The target is an ABM domain-containing protein from Candidatus Marinimicrobia, possibly one domain of a longer chain. The site is a largely helical surface that mixes small nonpolar side chains with histidines and charged residues.

Target sequence: MIESIDEYVIKPEYRARFELTFGPGGAWDHMFSRCEGYRGTTVLRDTETPERFLVVNLWDSVEHRDKALKKHEEALSHVRTDLNAWTESEMYQGVFTVLVKAIVRPRHFGRQSSKERRY

The binder is a nanobody, numbered sequentially rather than by an antibody scheme. Its starting sequence: QVQLVESGGGLVQAGGSLRLSCAASGITVDDASMAWYRQDPGKQRALVARIFFLGTPKYDDSVKGRFTISRDNAKNTVHLQMNSLKPEDTAVYYCNAYDIETGEHYWGQGTQVTVSS

Predicted structure:
Amino acid sequence: MIESIDEYVIKPEYRARFELTFGPGGAWDHMFSRCEGYRGTTVLRDTETPERFLVVNLWDSVEHRDKALKKHEEALSHVRTDLNAWTESEMYQGVFTVLVKAIVRPRHFGRQSSKERRY
Amino acid sequence: QVQLVESGGGLVQAGGSLRLSCAASGITVDDASMAWYRQDPGKQRALVARIFFLGTPKYDDSVKGRFTISRDNAKNTVHLQMNSLKPEDTAVYYCNAYDIETGEHYWGQGTQVTVSS
């Protein structure tokens, strides 16, 4: 399992459009949601630098990602042209193997009975 | 079914203006990458202007500052405002829609633009 990470700097007037691009029904969803090995996209916004975003894509493998990118290379070029029109350049790009995901679970009461029924 | 219908072509003197329109059906212009191409006799169609689906315009260098591409989402129509026309702008102009979802290109029938000196 791999994650690709792409950094963008997006001007205020385009931030809503940027989020829509990667949301359900957006262009990214249309390109990749039916591709073998695509697992989803997370859009992160820097809490201290509100113009800075990371787009994180999850794939089963590098091979699945590369096949999907090639299959949709024309559509991807249109989306990237829009995204790049309002930034000087993409800043960071990297592809990573997922080694560990540690998930913090909500604390559970013993029997799921914090509301006692009197009957 | 996708259909694109161009209008607004014609004969105009150099320095004049025309406004081309492309009415779309079966596709939403706001969800597509819309473009105008030109074709000269014996040549392949060449990109004149494109408006990407998020609204970014791009122009061939020969028309920058003279032509403006725009969308009218209410009428599902794309326009090419052509100002300061030159005889070399004479061509058949085609509307193109690129559907991001299907990866398909659609074409109109073309409209003739003729610029006399």
């Amino acid at each position: 399992m791999i994650e690709s990470i792409d950094e963008y700097v997006i001007k205020p007037e385009y931030r809503a459009r940027f989020e829509l691009t990667f949301g359900p029904g957006g262009a990214w969803d249309h390109m990749f949601s039916r591709c073998e090995g695509y697992r989803g996209t997370t859009v992160l916004r820097d809490t201290e630098t509100p113009e800075r975003f990371l787009v994180v894509n999850l794939w089963d493998s590098v091979e699945h990602r590369d096949k999907a990118l090639k299959k949709h290379e024309e559509a991807l070029s249109h989306v990237r042209t829009d995204l790049n029109a309002w930034t000087e350049s993409e800043m960071y790009q990297g592809v990573f193997t997922v080694l560990v995901k540690a998930i913090v679970r909500p604390r559970h009461f013993g029997r799921q009975s914090s509301k006692e029924r009197r009957y | 079914q996708v259909q694109l219908v161009e209008s607004g072509g014609g004969l105009v003197q150099a320095g004049g203006s025309l406004r081309l329109s492309c009415a779309a059906s079966g596709i939403t212009v706001d969800d597509a990458s819309m473009a105008w191409y030109r074709q000269d006799p014996g040549k392949q169609r060449a990109l004149v202007a494109r408006i990407f689906f998020l609204g970014t315009p791009k122009y061939d260098d020969s028309v920058k500052g003279r032509f403006t591409i725009s969308r009218d989402n209410a009428k599902n129509t794309v326009h090419l405002q052509m100002n300061s026309l030159k005889p070399e702008d004479t061509a058949v102009y085609y509307c193109n829609a690129y559907d991001i979802e299907t990866g398909e290109h659609y074409w109109g029938q073309g409209t003739q633009v003729t610029v006399s000196s």

Structures and binding effects here are computed estimates, not measurements. Each step mutates the template, the best design so far, and is compared with it. Mutated positions always belong to the binder.

In the starting design, CDR2 Phe52 lies against the target's His78, Thr81 and Asp82. CDR3 Tyr98 rests on target Glu74, Ala75 and His78 and hydrogen-bonds to the Ala75 backbone. How does F52Y/Y98F affect complex formation?

Prediction: Complex formation is favoured, and this variant becomes the template. Tyr52 keeps target His78 and Thr81 but leaves Asp82, while Phe98 keeps its packing without the hydrogen bond. That bond seems dispensable, though neither mutation can be credited separately.

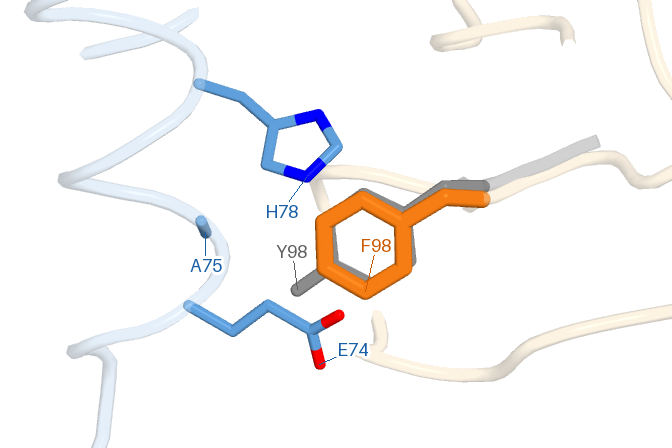
Y98F beside target Glu74, Ala75 and His78, with the old side chain gray, the new one orange and the target blue. In every panel, a dashed line is a polar contact in that particular model; some don't hold up in repeat predictions, and the text doesn't count them.

CDR2 Leu54 touches target Thr21, Asp82 and Trp86, and its backbone bonds to Arg17 and Asp82. In CDR3, Phe98 covers target Glu74, Ala75 and His78, and His105 hydrogen-bonds to Glu74. Is binding lost with L54V/F98G/H105Y?

Prediction: Yes, binding declines sharply, and no reliable complex emerges. Removing the ring at 98 and shortening residue 54 could each strip away packing.

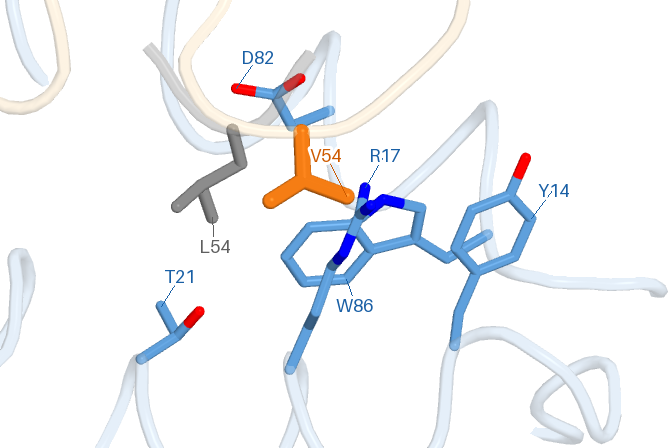
L54V overlaid on the template's pose, near target Arg17, Thr21, Asp82 and Trp86.

Phe98 and its CDR3 neighbour Ile100 both touch target His78, and Ile100 also reaches Met31. Does the F98Y/I100H variant bind more tightly than the template?

Prediction: No, less tightly. Tyr98 regains its bond to the target's Ala75 backbone, but His100 only grazes Ala75. Lost nonpolar packing at 100 may be responsible, although the restored hydroxyl could contribute.

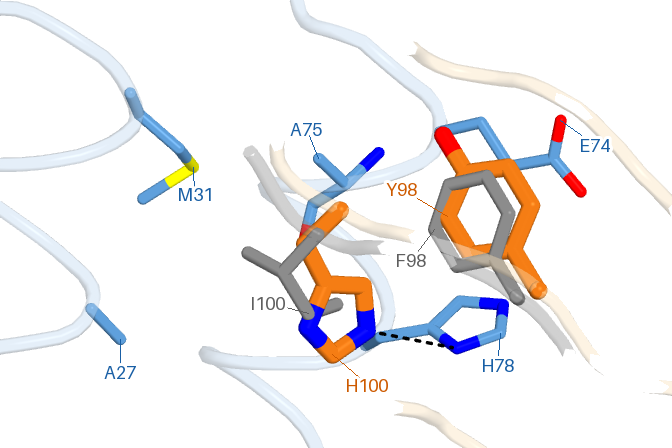
F98Y/I100H with target Met31, Glu74, Ala75 and His78.

In CDR2, Tyr52 meets target His78 and Thr81, while Thr56 touches Asp82 and Ala85, bonding to Asp82 through both backbone and side chain. After Y52T/T56N, does binding go down?

Prediction: Yes, it goes down steeply, with no dependable placement of the binder. Threonine lacks the ring's broad face, and asparagine may misplace the hydrogen bond to Asp82.

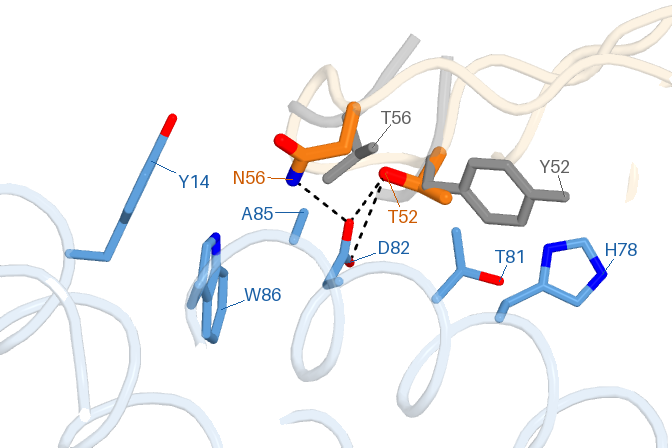
Y52T/T56N near target His78, Thr81, Asp82 and Ala85.

The rings of Tyr52 and Phe98 both press on target His78. What does Y52K/F98W do to complex formation?

Prediction: Complex formation is strongly disfavoured, and the binder's position becomes uncertain. Flexible, charged lysine may be a poor substitute for a ring, or tryptophan may be too large.

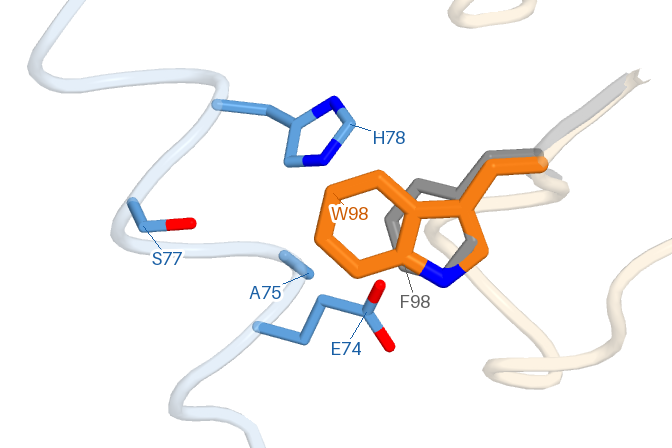
F98W overlaid on the template's pose, beside target Glu74, Ala75 and His78.

In CDR2, Arg50 contacts target His78 and Gly55 just brushes Asp82, while CDR3 His105 bonds to Glu74. Is binding lost with R50I/G55A/H105M?

Prediction: Yes, it declines greatly, leaving no credible complex. Methionine cannot donate histidine's hydrogen bond, isoleucine has less reach than arginine, and alanine may strain the CDR2 turn. Any of these could matter.

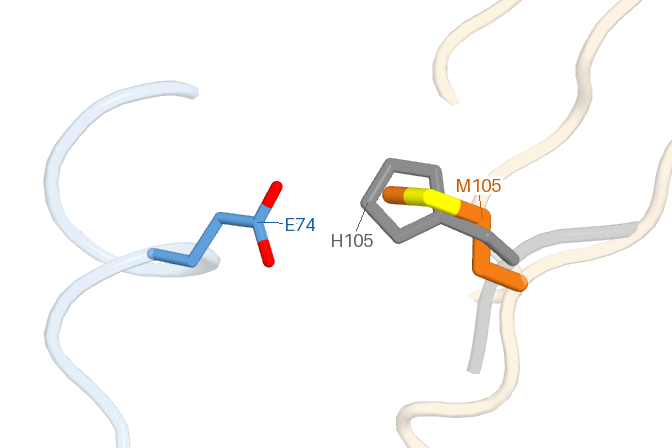
H105M overlaid on the template's pose, next to target Glu74.

CDR1 Ser33 sits against target His78 and hydrogen-bonds to it. Does the S33L variant bind more tightly than the template?

Prediction: No, far less tightly, and no trustworthy arrangement is found. Leucine removes the hydroxyl and probably crowds a histidine already surrounded by binder side chains.

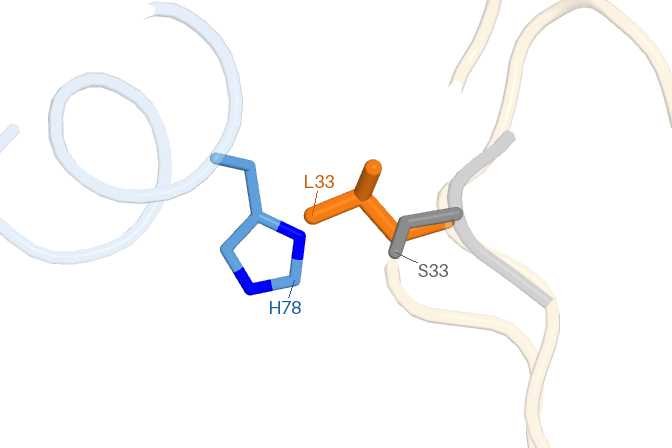
S33L overlaid on the template's pose, next to target His78.

Leu54 packs against target Thr21, Asp82 and Trp86. In CDR3, Ile100 touches target Met31 and His78, and Glu101 hydrogen-bonds to His30. After L54Y/I100L/E101L, does binding go down?

Prediction: No, it goes up substantially, and this variant becomes the template. Tyr54 adds packing on target Arg17 and Ala27, plus a hydrogen bond to the Ala27 backbone. Leu100 lies on target Ala27, His30 and Met31, and Leu101 touches His30 without a hydrogen bond. The binder's Phe53 shifts from target Ala27 to His78. Fuller coverage around Ala27 and His30 plausibly explains the gain, which belongs to the three mutations together.

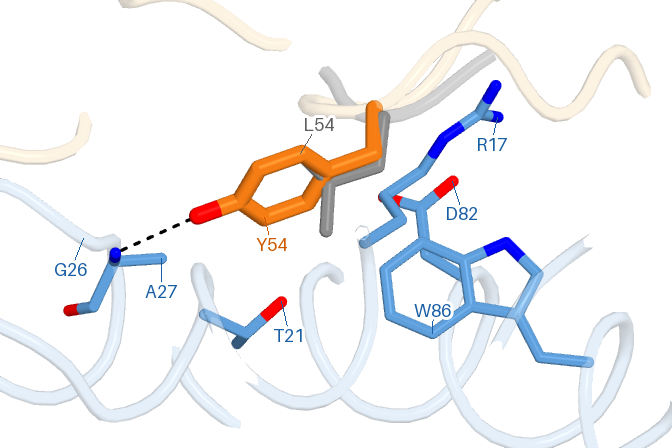
L54Y among target Arg17, Thr21, Ala27, Asp82 and Trp86.

Tyr54 now spans target Arg17, Thr21, Ala27, Asp82 and Trp86. How does Y54V affect complex formation?

Prediction: Complex formation is heavily disfavoured, with no well-defined binding mode. Valine is probably too short to bridge these residues, and it has no hydroxyl to offer Ala27.

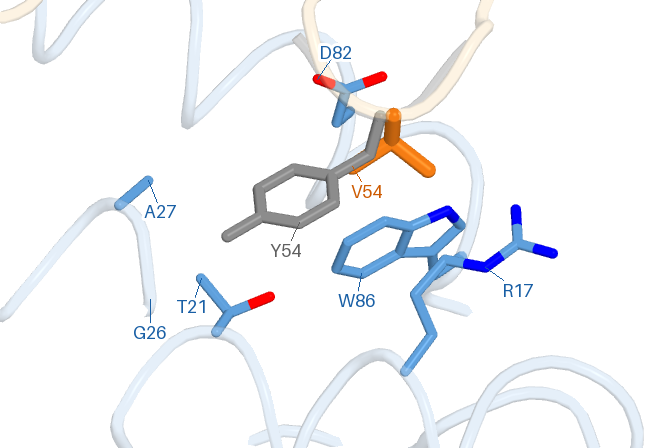
Y54V overlaid on the template's pose, near target Thr21, Ala27, Asp82 and Trp86.

CDR3 Gly103 makes no consistent contact with the target. Is binding lost with G103E?

Prediction: No, binding is gained, and the mutation joins the template. Glu103 hydrogen-bonds to target His72 and packs against His72 and Ala75. A carboxylate is a good partner for histidine, and the added contacts apparently outweigh the binder's Leu100 slipping off target Met31.

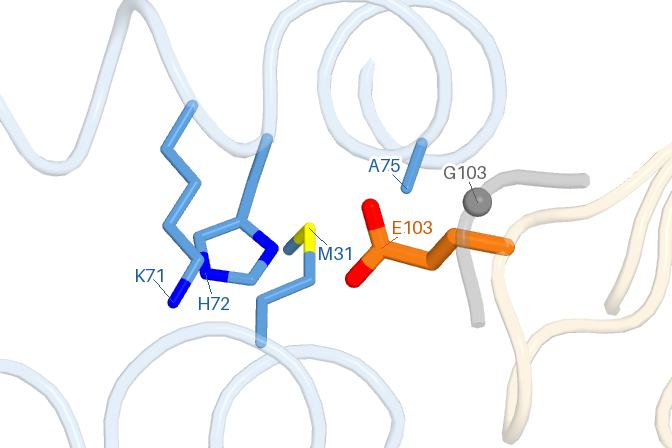
G103E with target Met31, Lys71, His72 and Ala75.

Phe98 lies across target Glu74, Ala75 and His78. Does the F98L variant bind more tightly than the template?

Prediction: No, much less tightly, and the binder finds no convincing placement. Leucine is also hydrophobic, so the ring's flat shape and size seem to matter.

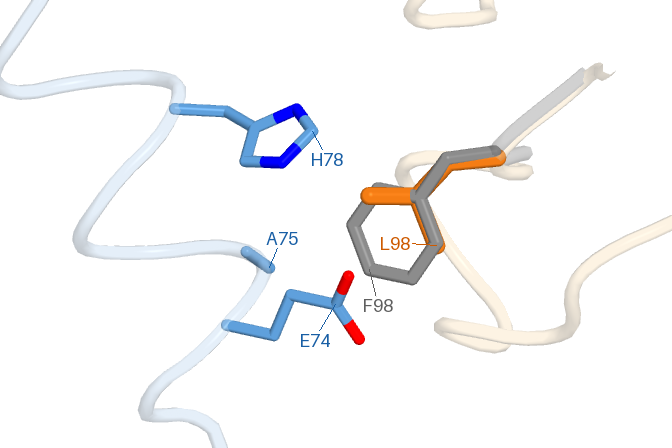
F98L overlaid on the template's pose, beside target Glu74, Ala75 and His78.

Two of those target residues under Phe98, Glu74 and His78, can form hydrogen bonds. After F98N, does binding go down?

Prediction: Yes, it falls a long way, again without a reliable complex. A small amide apparently cannot replace the ring's packing, even with polar partners nearby.

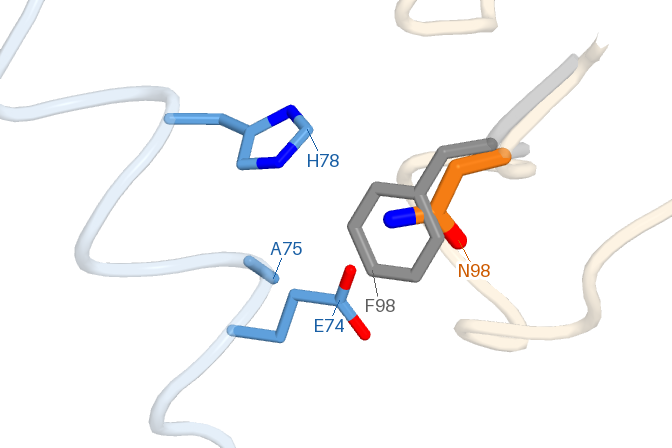
F98N overlaid on the template's pose, beside target Glu74, Ala75 and His78.

Arg50 touches target His78, Gly55 skims Asp82, and Leu101 rests on His30. What does R50Y/G55P/L101S do to complex formation?

Prediction: Complex formation is strongly disfavoured, and no placement can be trusted. Proline may distort CDR2, tyrosine may crowd His78, and serine offers His30 little surface. The causes cannot be separated.

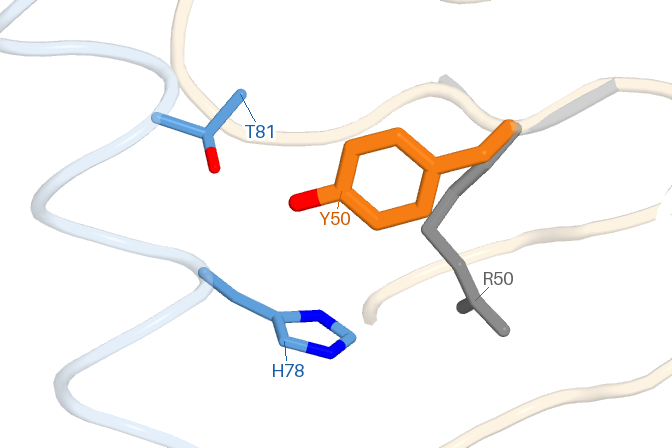
R50Y overlaid on the template's pose, near target His78 and Thr81.

In the current template, Tyr54 packs on target Thr21, Ala27, Asp82 and Trp86 and hydrogen-bonds to the Ala27 backbone. Is binding lost with Y54F?

Prediction: Yes, binding declines, though the complex holds together. Phe54 keeps its backbone bonds to target Arg17 and Asp82 and most of the packing, but loses the Ala27 bond and the Thr21 contact. Since only the hydroxyl is removed, that group appears to help anchor the ring.

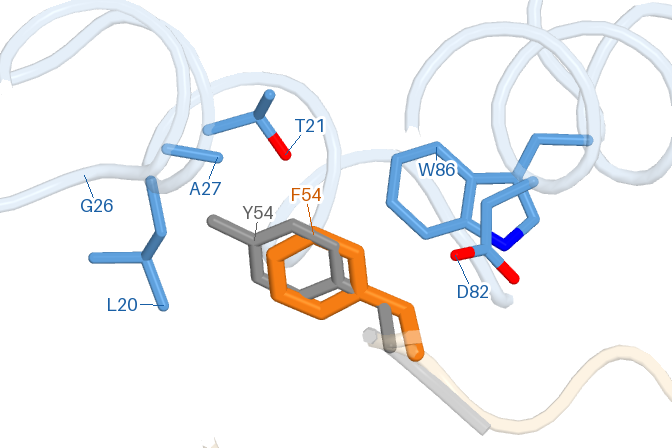
Y54F among target Thr21, Ala27, Asp82 and Trp86.

Tyr52 contacts target His78 and Thr81, and Leu100 contacts Ala27 and His30. Does the Y52F/L100G variant bind more tightly than the template?

Prediction: No, far less tightly, with no settled binding mode. Phe52 is compatible with the starting complex, so suspicion falls on glycine, which removes packing and may loosen CDR3.

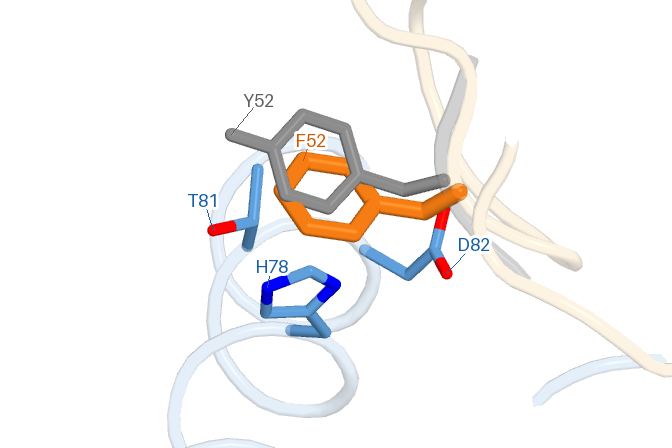
Y52F overlaid on the template's pose, near target His78, Thr81 and Asp82.

Phe98 and Glu103 both touch target Ala75, with Phe98 also on Glu74 and His78, and Glu103 bonded to His72. After F98K/E103N, does binding go down?

Prediction: Yes, it drops steeply, and no credible complex remains. Lysine could in principle pair with Glu74, but losing the ring probably costs more, as the single mutations at 98 suggest. The shorter asparagine may also miss His72.

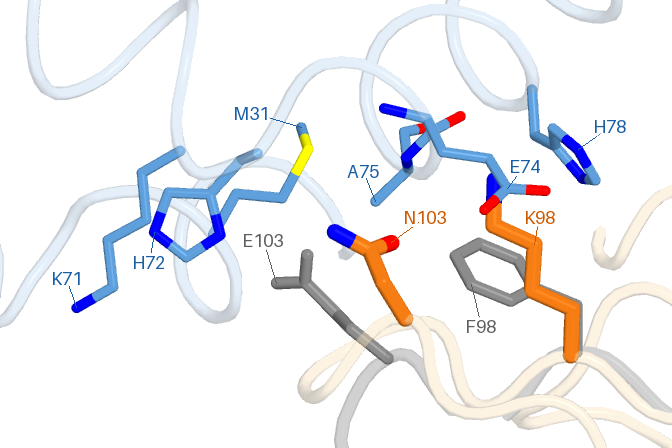
F98K/E103N overlaid on the template's pose, near target His72, Glu74, Ala75 and His78.

The template still has Tyr52 on target His78 and Thr81, and Leu100 on Ala27 and His30. How does Y52F/L100F affect complex formation?

Prediction: Complex formation is disfavoured. Phe52 keeps both contacts, whereas Phe100 moves to target Ala75 and Val79. Leaving Ala27 and His30 may be the cost, although an effect of the missing hydroxyl at 52 is not excluded.

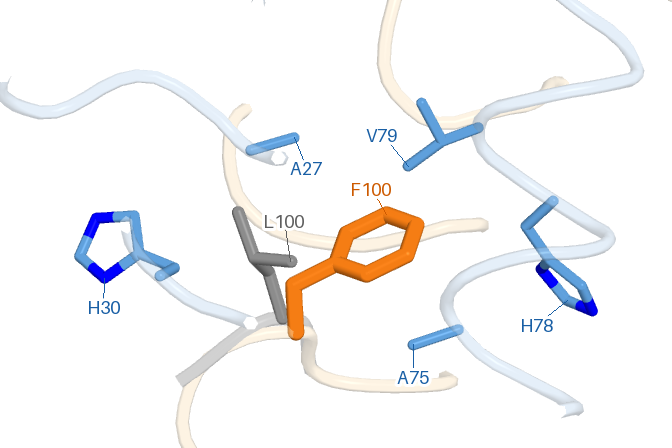
L100F with target Ala27, His30, Ala75 and Val79.

Within CDR2, Tyr52 covers target His78 and Thr81, while Tyr54 reaches Thr21, Ala27, Asp82 and Trp86. Is binding lost with Y52F/Y54L?

Prediction: Yes, it declines sharply, although the binder still docks. Phe52 keeps its contacts, and Leu54 retains its backbone bonds and its packing on target Asp82 and Trp86, but loses Thr21 and Ala27. The binder's Lys58 also leaves target Thr81. Shorter reach at 54 is the likeliest cause, consistent with the valine result.

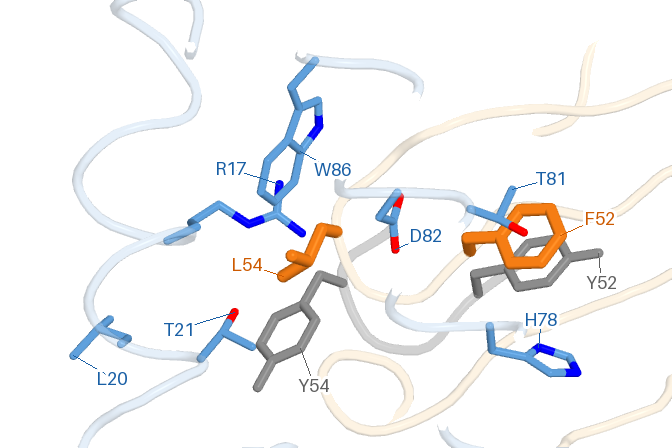
Y52F/Y54L near target Arg17, Thr21, His78, Thr81, Asp82 and Trp86.

The best design carries F52Y/L54Y/Y98F/I100L/E101L/G103E. It is predicted to bind far better than the start, with a confidently modelled interface.

Final sequence: QVQLVESGGGLVQAGGSLRLSCAASGITVDDASMAWYRQDPGKQRALVARIYFYGTPKYDDSVKGRFTISRDNAKNTVHLQMNSLKPEDTAVYYCNAFDLLTEEHYWGQGTQVTVSS

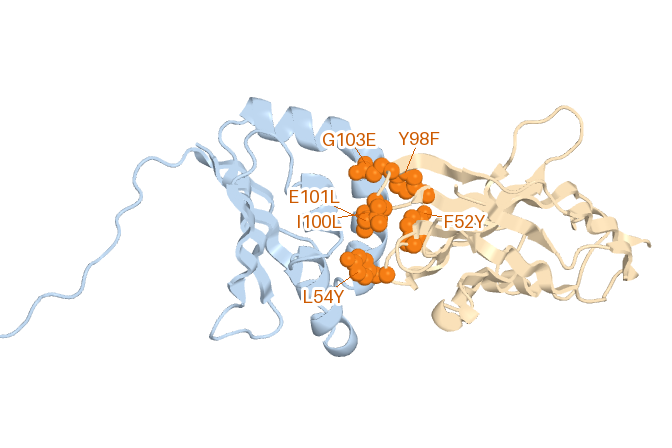
The whole final complex, with the target pale blue, the binder pale orange and the side chains that differ from the start as orange spheres.

The predictions favour a binder that surrounds the target's His78, using small, polar Ser33 together with Arg50 and aromatic rings at 52, 53 and 98. Phenylalanine at 98 features in the best design and tyrosine is tolerated, while leucine and asparagine are strongly disfavoured. Target Asp82 takes hydrogen bonds from the CDR2 backbone and Thr56. At binder position 54, the predictions favour tyrosine, whose ring spans target Thr21 to Trp86 and whose hydroxyl reaches the Ala27 backbone.

Along CDR3, the favoured pattern is leucine at 100 and 101 against target Ala27 and His30, glutamate at 103 for His72, and His105 for Glu74. Support for the leucines, and for keeping Arg50, Gly55, Thr56 and His105, comes from contacts and combined mutations, so it is less certain. The clearest things to avoid, by these predictions, are a bulky nonpolar residue at 33, loss of the hydroxyl or ring at 54, and loss of the ring at 98.